Engineer: The target is a GYD family protein: MKYICLMKFRKKPTREMISQNLEWIEKDKKMGVKIDAIYWTLGRYDAVVIFDAPDEKTAMRMGLERAENLSAETMVAIPAEEARRLVE

The starting nanobody, numbered sequentially along its chain, is: QVQLVESGGGLVQAGGSLRLSCAASGSTSSIKLMGWYRQAPGKQRDFLAVIDRDGDPNYADSVKGRFTISRDNAKNTAYLQMNSLKVEDTAVYYCAADDGSDAIGWYWGQGTQVTVSS

Backbone model:
Amino acid sequence: MKYICLMKFRKKPTREMISQNLEWIEKDKKMGVKIDAIYWTLGRYDAVVIFDAPDEKTAMRMGLERAENLSAETMVAIPAEEARRLVE
Amino acid sequence: QVQLVESGGGLVQAGGSLRLSCAASGSTSSIKLMGWYRQAPGKQRDFLAVIDRDGDPNYADSVKGRFTISRDNAKNTAYLQMNSLKVEDTAVYYCAADDGSDAIGWYWGQGTQVTVSS
């Protein structure tokens, strides 16, 4: 299942927080998560992550593990080609 | 720096078994995770299983109990034992490896076709 996560930093990111996030990413990979893209963004949100996870509980765990440092809005996503078939 | 080659795909009857192998070469001492994904025609890639260097596996719910991942660190090879195969298991099966150096970067094999006939 594809997910898109919009994130805001709760506090200024530090080198320690970045290193800790890399460790969480390794844990996520062991849970079957595959990250397709990570962008730091201008505007209302600070980052966006596009990823696959095996189920919604795994996607939720990723947000809960990071909740002290990050506010996350996680959306289930379907590829546009696949979504168009739903209205045909 | 890491190359992955899958083998063991083919045609099998429903209810049958098949064992896939993935041999890694190159900078293999850096590999932390090896895993298996599959892609059916017109579908997105599906996670199946992953195994770390200590042999600790994790499975997608859809294959838990039917598929078993294992790893031989001395040979830099991962295996996927697939039992009780169903027609819906028909796909190209891809080996994947991760060395922990990149959040996004995985090494991928070329894929091996598995076809389950009824």

All structures and binding outcomes here are computational predictions, and none has been measured.

Say what K32Y in the binder does to the interaction with the target.

Analyst: It loosens the predicted interaction. The binder's K32, in CDR1, forms a salt bridge with E26 on a target helix. Tyrosine rests against the target's K30 instead, which apparently does not make up for the lost charge pair. The starting design remains the current lead.

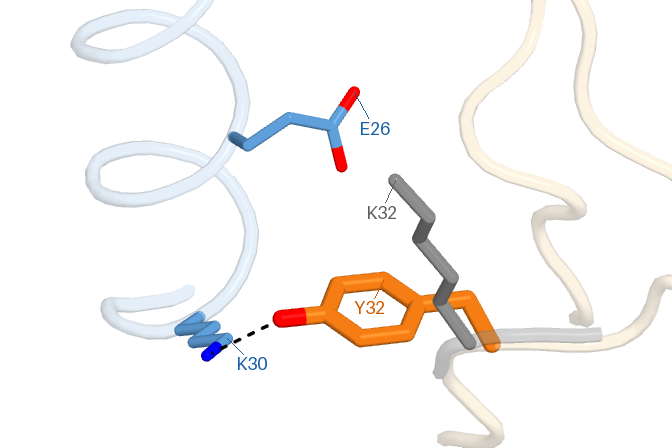
K32Y near the target's E26 and K30, with the old side chain in gray, the new one in orange and target residues in blue. In every panel, a dashed line is a polar contact in that particular model; only those that persist from model to model count as bonds in the text.

Engineer: Does G105S make the binder stick better?

Analyst: No, predicted binding stays roughly where it was. Neither glycine nor serine at this CDR3 position keeps a steady contact with the target, so the added hydroxyl seems to have little to work with. Glycine stays.

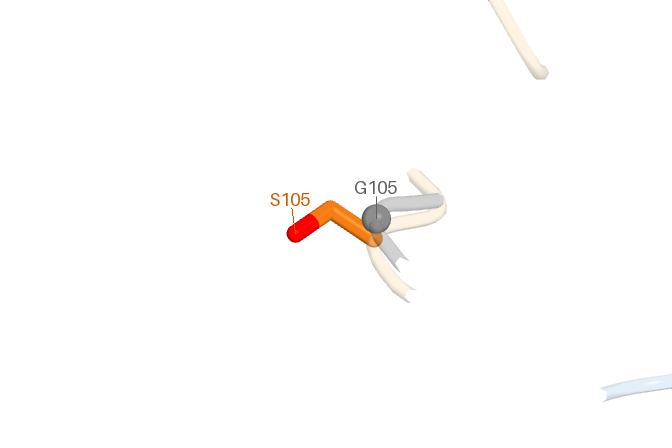
G105S, with no target residue close enough to be drawn.

Engineer: Is the I104W variant a poorer binder than the current lead?

Analyst: Yes, it is predicted to be much poorer. The binder's I104, in CDR3, lies against A37 on a target strand. With tryptophan, the complex has no reliable predicted arrangement. The large, rigid ring may not fit where a compact aliphatic side chain does.

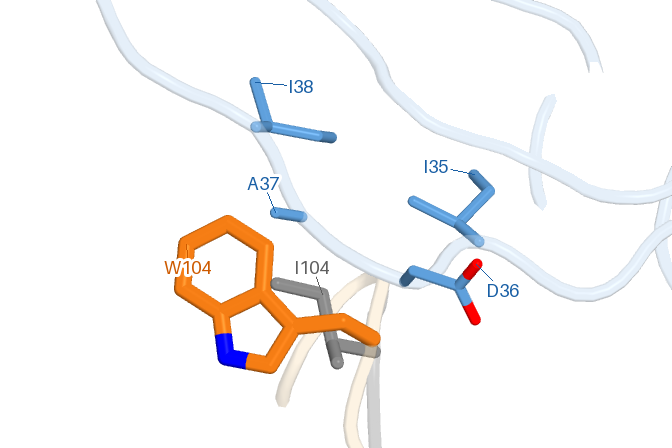
I104W beside the target's I35, D36, A37 and I38.

Engineer: Describe the change in predicted affinity resulting from I104L.

Analyst: It holds steady. Leucine keeps the contact with the target's A37 and also reaches I35 and D36. Being as large and as hydrophobic as isoleucine, it probably does the same job, and touching more residues brings no clear gain. The current lead keeps isoleucine.

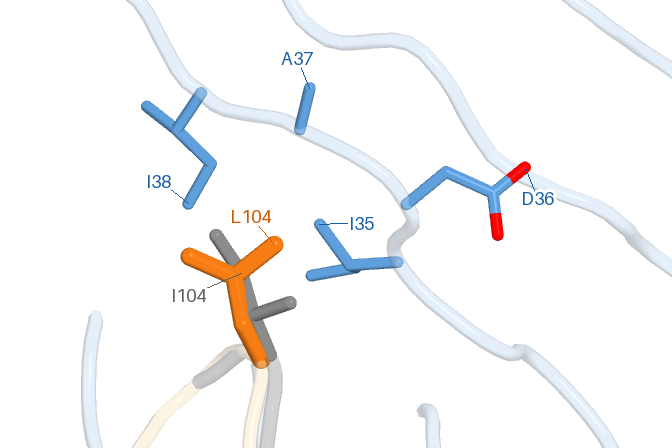
I104L beside the target's I35, D36, A37 and I38.

Engineer: What does D98R do to the interaction?

Analyst: It loosens it sharply in the prediction. The binder's D98, in CDR3, sits against the target's K29 and forms a salt bridge with it. Arginine would bring a positive charge up to that lysine, a likely reason why no dependable binding pose emerges.

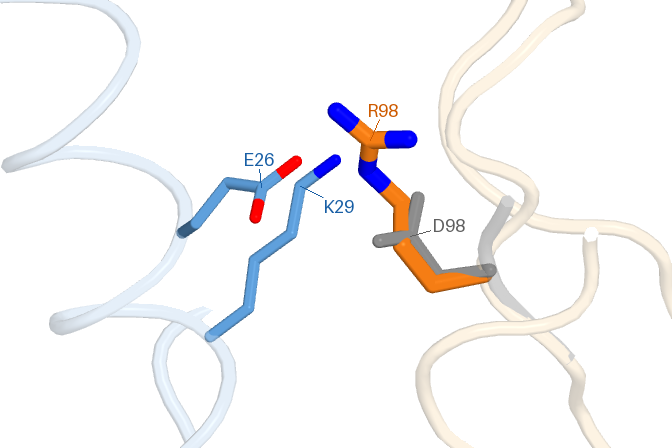
D98R laid onto the earlier design's pose, near the target's E26 and K29.

Engineer: Does N58D improve binding?

Analyst: No, it makes predicted binding far worse. The binder's N58, in CDR2, hydrogen-bonds to the backbone of the target's K30, and the aspartate variant cannot be placed on the target with confidence. Asparagine can donate a hydrogen bond to a backbone carbonyl, whereas charged aspartate cannot. That may explain why an acid fares badly even beside a lysine.

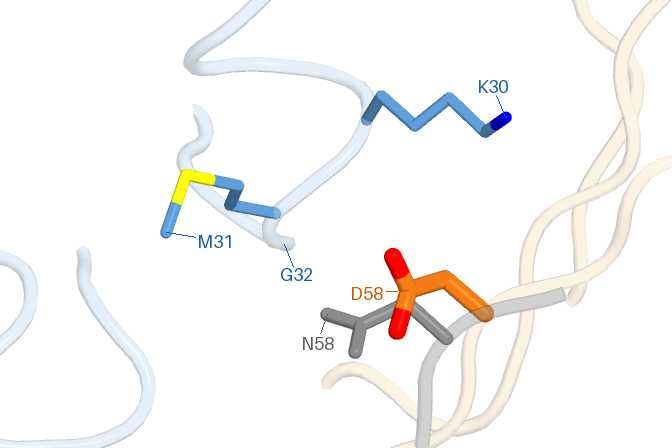
N58D near the target's K30, M31 and G32.

Engineer: Is the A103P variant a poorer binder than the current lead?

Analyst: No, it is predicted to be equivalent. The binder's A103, in CDR3, touches I25 on the target helix. Proline keeps that contact and adds the target's I38. The loop seems to accommodate the ring without benefiting from it, and alanine stays.

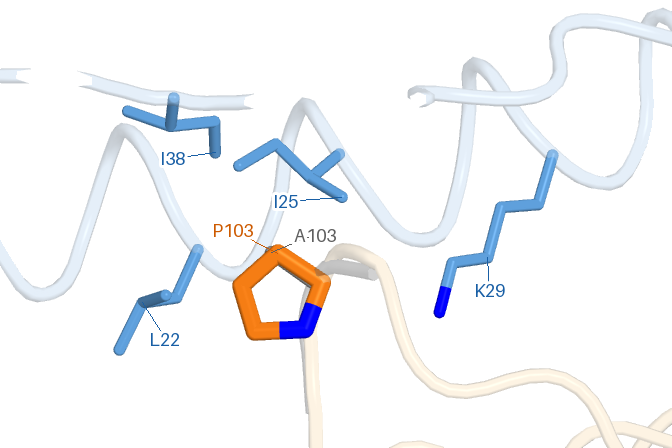
A103P near the target's L22, I25, K29 and I38.

Engineer: How does predicted affinity change with W106H?

Analyst: It falls steeply. The binder's W106, in CDR3, lies against the target's K29, and a broad indole ring is a good partner for a lysine's hydrocarbon stem and charged tip. Histidine is smaller and more polar, so it probably cannot supply that surface. Its pose is left uncertain.

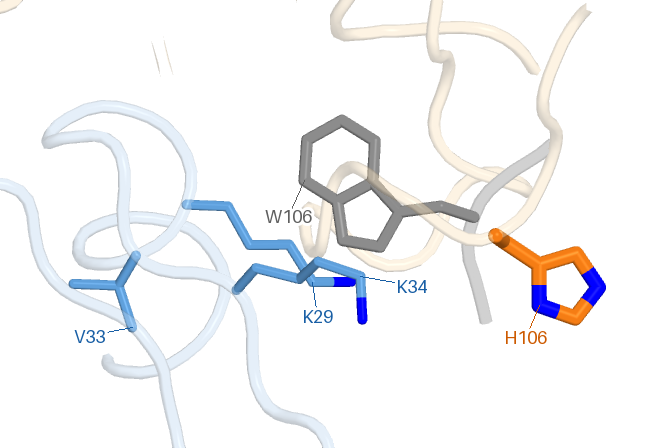
W106H laid onto the earlier design's pose, near the target's K29, V33 and K34.

Engineer: Say what V50A does to the interaction.

Analyst: It tightens the predicted interaction. Valine and alanine at this CDR2 position both touch the target's K30, but the surroundings shift. The binder's N58 now packs against K30 too, the backbone of its D56 hydrogen-bonds to that lysine, and its framework F47 gains the target's M31. Meanwhile F47 leaves the target's P54, and the binder's Q44 leaves the target's P79. The smaller side chain plausibly lets CDR2 settle around K30. This variant becomes the current lead.

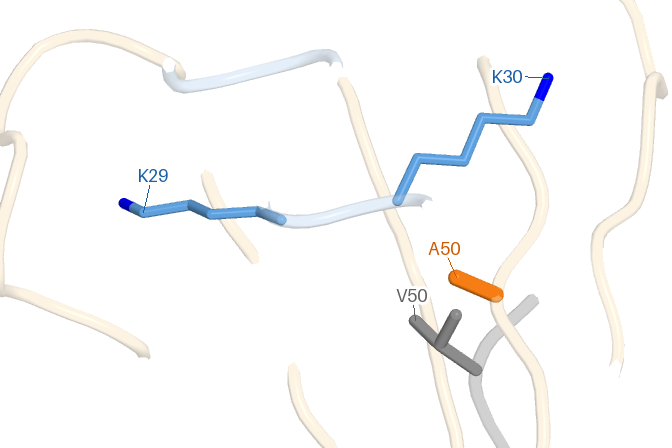
V50A beside the target's K29 and K30.

Engineer: Does G105Y make the binder stick better?

Analyst: Yes, it improves predicted binding. In the current lead, the backbone of G105 hydrogen-bonds to the target's K29. Tyrosine preserves that bond and lays its ring against the target's I35. The binder's framework Y37 also gains the target's K34, and its I104 moves from the target's D36 to I38. The binder's D102 gives up a backbone bond to K29, and its A103 leaves the target's I25.

The gain may come from covering hydrophobic strand surface that glycine and serine are too small to reach. The current lead now carries V50A and G105Y.

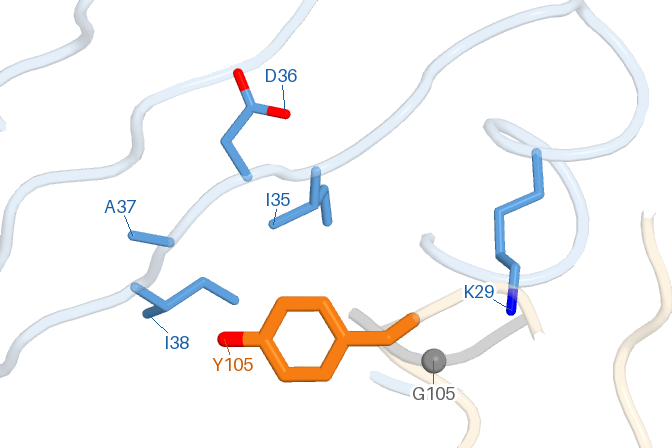
G105Y near the target's K29 and the stretch from I35 to I38.

Engineer: Is the P57W variant a poorer binder than the current lead?

Analyst: Yes, far poorer by prediction. The binder's P57, in CDR2, only grazes the target's K30, and tryptophan finds no lasting contact. The neighboring D56 loses its backbone bond to K30. Farther away, the binder's Y37 and I104 lose the target's K34 and I38, while CDR3 regains the contacts it gave up with G105Y. Proline's own contact hardly explains so large a drop, but it may hold CDR2 in shape.

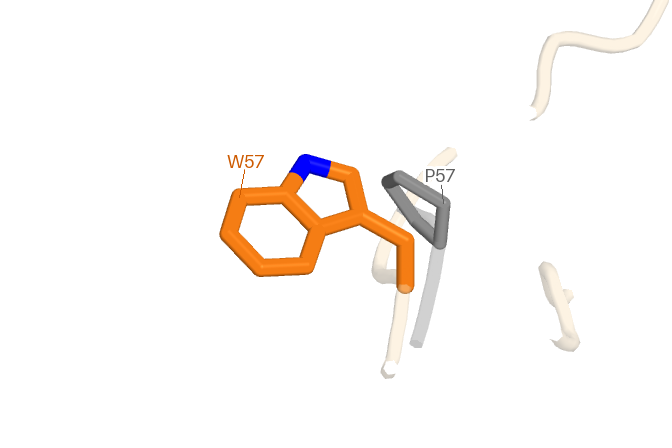
P57W, with no target residue near enough to be drawn.

Engineer: Describe the change in predicted affinity from A50D.

Analyst: It drops sharply, and no trustworthy pose remains. The binder's A50 touches the target's K30, so an acid might look attractive. But alanine's advantage over valine suggests a tight space, where a carboxylate could be crowded and cut off from water. The binder's D52 also already pairs with that lysine.

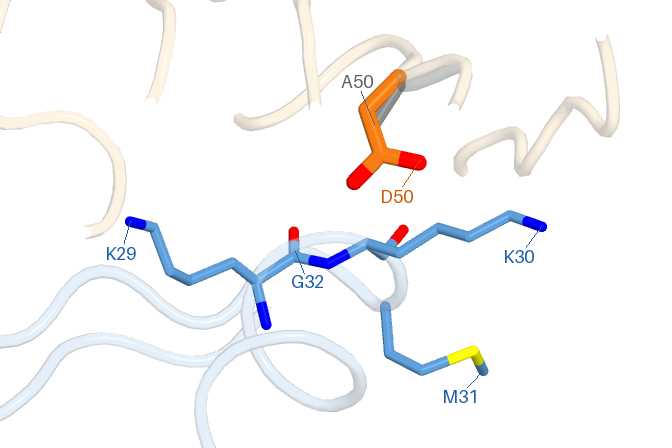
A50D laid onto the earlier design's pose, near the target's K29, K30, M31 and G32.

Engineer: What does A103S do to the interaction?

Analyst: Nothing notable; the predicted interaction holds. In the current lead, A103 hydrogen-bonds through its backbone to the target's K29, whereas serine only brushes that lysine. Together with the proline result, this suggests that position 103 is fairly permissive. Alanine is retained.

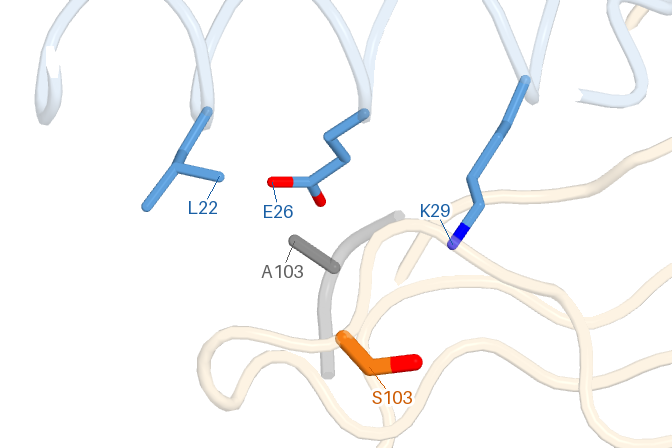
A103S near the target's L22, E26 and K29.

Engineer: Does I104R help the binder hold on to the target?

Analyst: No, predicted binding becomes much worse. The binder's I104 now sits against the target's I35 and I38. Arginine keeps I35 and touches D36 in place of I38, but forms no salt bridge with that acid. The binder's Y105 also loses I35, and restored contacts from its D102 and A103 do not compensate. A long, charged side chain seems ill suited to this hydrophobic patch.

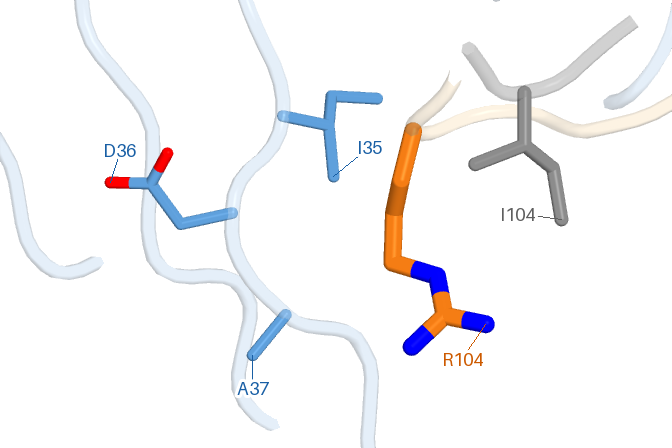
I104R near the target's I35, D36 and A37, with the old binder laid onto the new pose.

Engineer: Is the W106D variant a poorer binder than the current lead?

Analyst: Yes, it is expected to be far poorer. The binder's W106 here packs against both K29 and K34 of the target. Aspartate offers those lysines an opposite charge, yet yields no convincing pose. As with histidine, losing the broad aromatic surface is the likely cause.

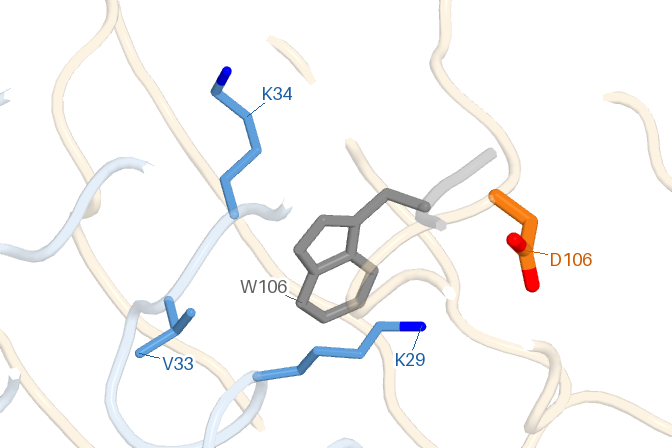
W106D laid onto the earlier design's pose, near the target's K29, V33 and K34.

Engineer: What happens to predicted affinity with Y105E?

Analyst: It falls. Glutamate keeps the backbone bond to the target's K29 but lacks tyrosine's contact with I35. The contacts gained and lost elsewhere with G105Y revert, and the binder's A103 loses its backbone bond to K29. This supports the idea that the ring provides the advantage at position 105, so tyrosine stays.

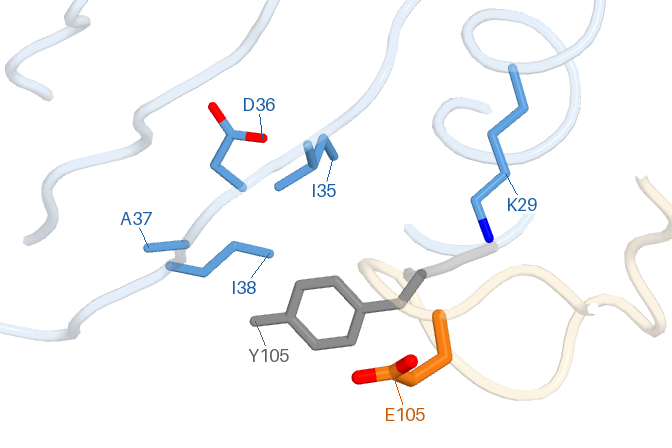
Y105E near the target's K29 and the stretch from I35 to I38.

Engineer: Say what I104S does to the interaction.

Analyst: It greatly loosens the modelled interaction. Serine still touches the target's I35 but no longer reaches I38, and the binder's Y105 loses I35 as well. Alongside leucine, tryptophan and arginine, this points to a need for a medium-sized aliphatic side chain, which may also help position the neighboring tyrosine.

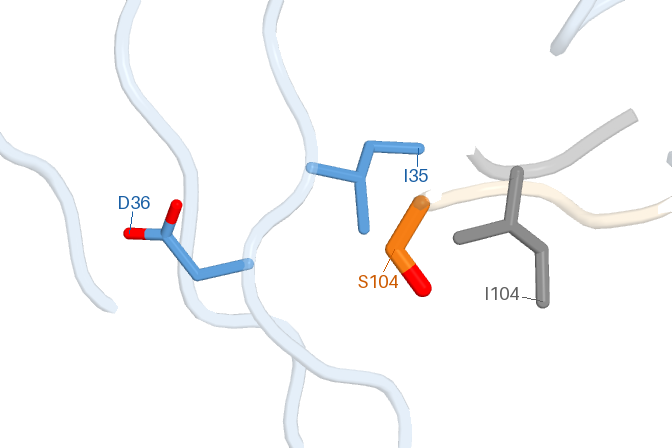
I104S near the target's I35 and D36, with the old binder laid onto the new pose.

Engineer: Does D98L make the binder stick better?

Analyst: No, it makes predicted binding far worse. The binder's D98 lies near the target's like-charged E26 while packing against and forming a salt bridge with K29. Leucine would remove both the repulsion and the bridge, and the complex no longer has a well-defined pose. Since arginine also fares badly, the charge pair appears to outweigh the repulsion.

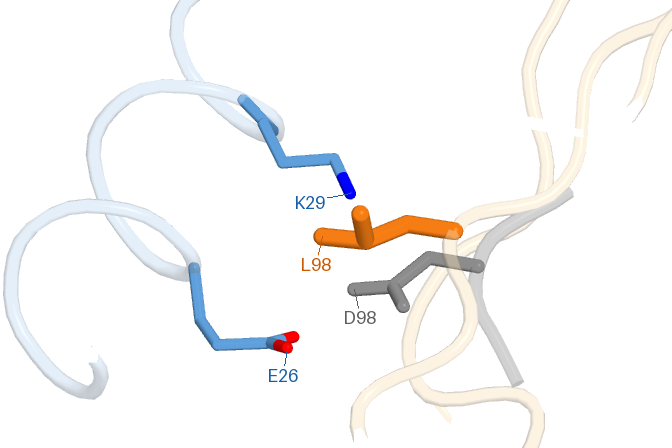
D98L laid onto the earlier design's pose, near the target's E26 and K29.

Engineer: Which design comes out best, and what does this target want from a binder?

Analyst: The best carries V50A and G105Y. It is predicted to bind far better than the starting design, though its modelled interface is only moderately certain. Its sequence is: QVQLVESGGGLVQAGGSLRLSCAASGSTSSIKLMGWYRQAPGKQRDFLAAIDRDGDPNYADSVKGRFTISRDNAKNTAYLQMNSLKVEDTAVYYCAADDGSDAIYWYWGQGTQVTVSS

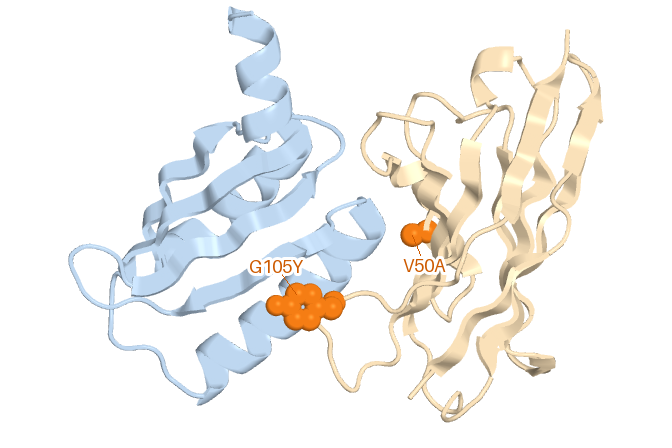
The final complex, with the target in pale blue, the binder in pale orange and the side chains that differ from the start as orange spheres.

Analyst: The predictions favor a binder that surrounds the target's helical K29 and K30 and covers the adjoining strand. For K29, they favor aspartate at binder position 98 and tryptophan at 106, backed by main-chain hydrogen bonds from CDR3. Around K30, they favor a small alanine at binder position 50, asparagine at 58 and proline at 57, with the binder's D52 supplying a salt bridge. Near the target's E26, lysine at binder position 32 is preferred to tyrosine, although it only packs against E26 in the final design.

The target's I35 and I38 call for a medium aliphatic side chain at binder position 104, either isoleucine or, judging from the starting design, leucine, with tyrosine at 105. Position 103 tolerates the small residues tried.

The predictions argue against removing the acid at binder position 98, shrinking the ring at 106, or making 104 bulky, charged or small and polar. They also discourage adding acids merely because target lysines are close: at binder positions 50, 58, 105 and 106, each such replacement weakens predicted binding.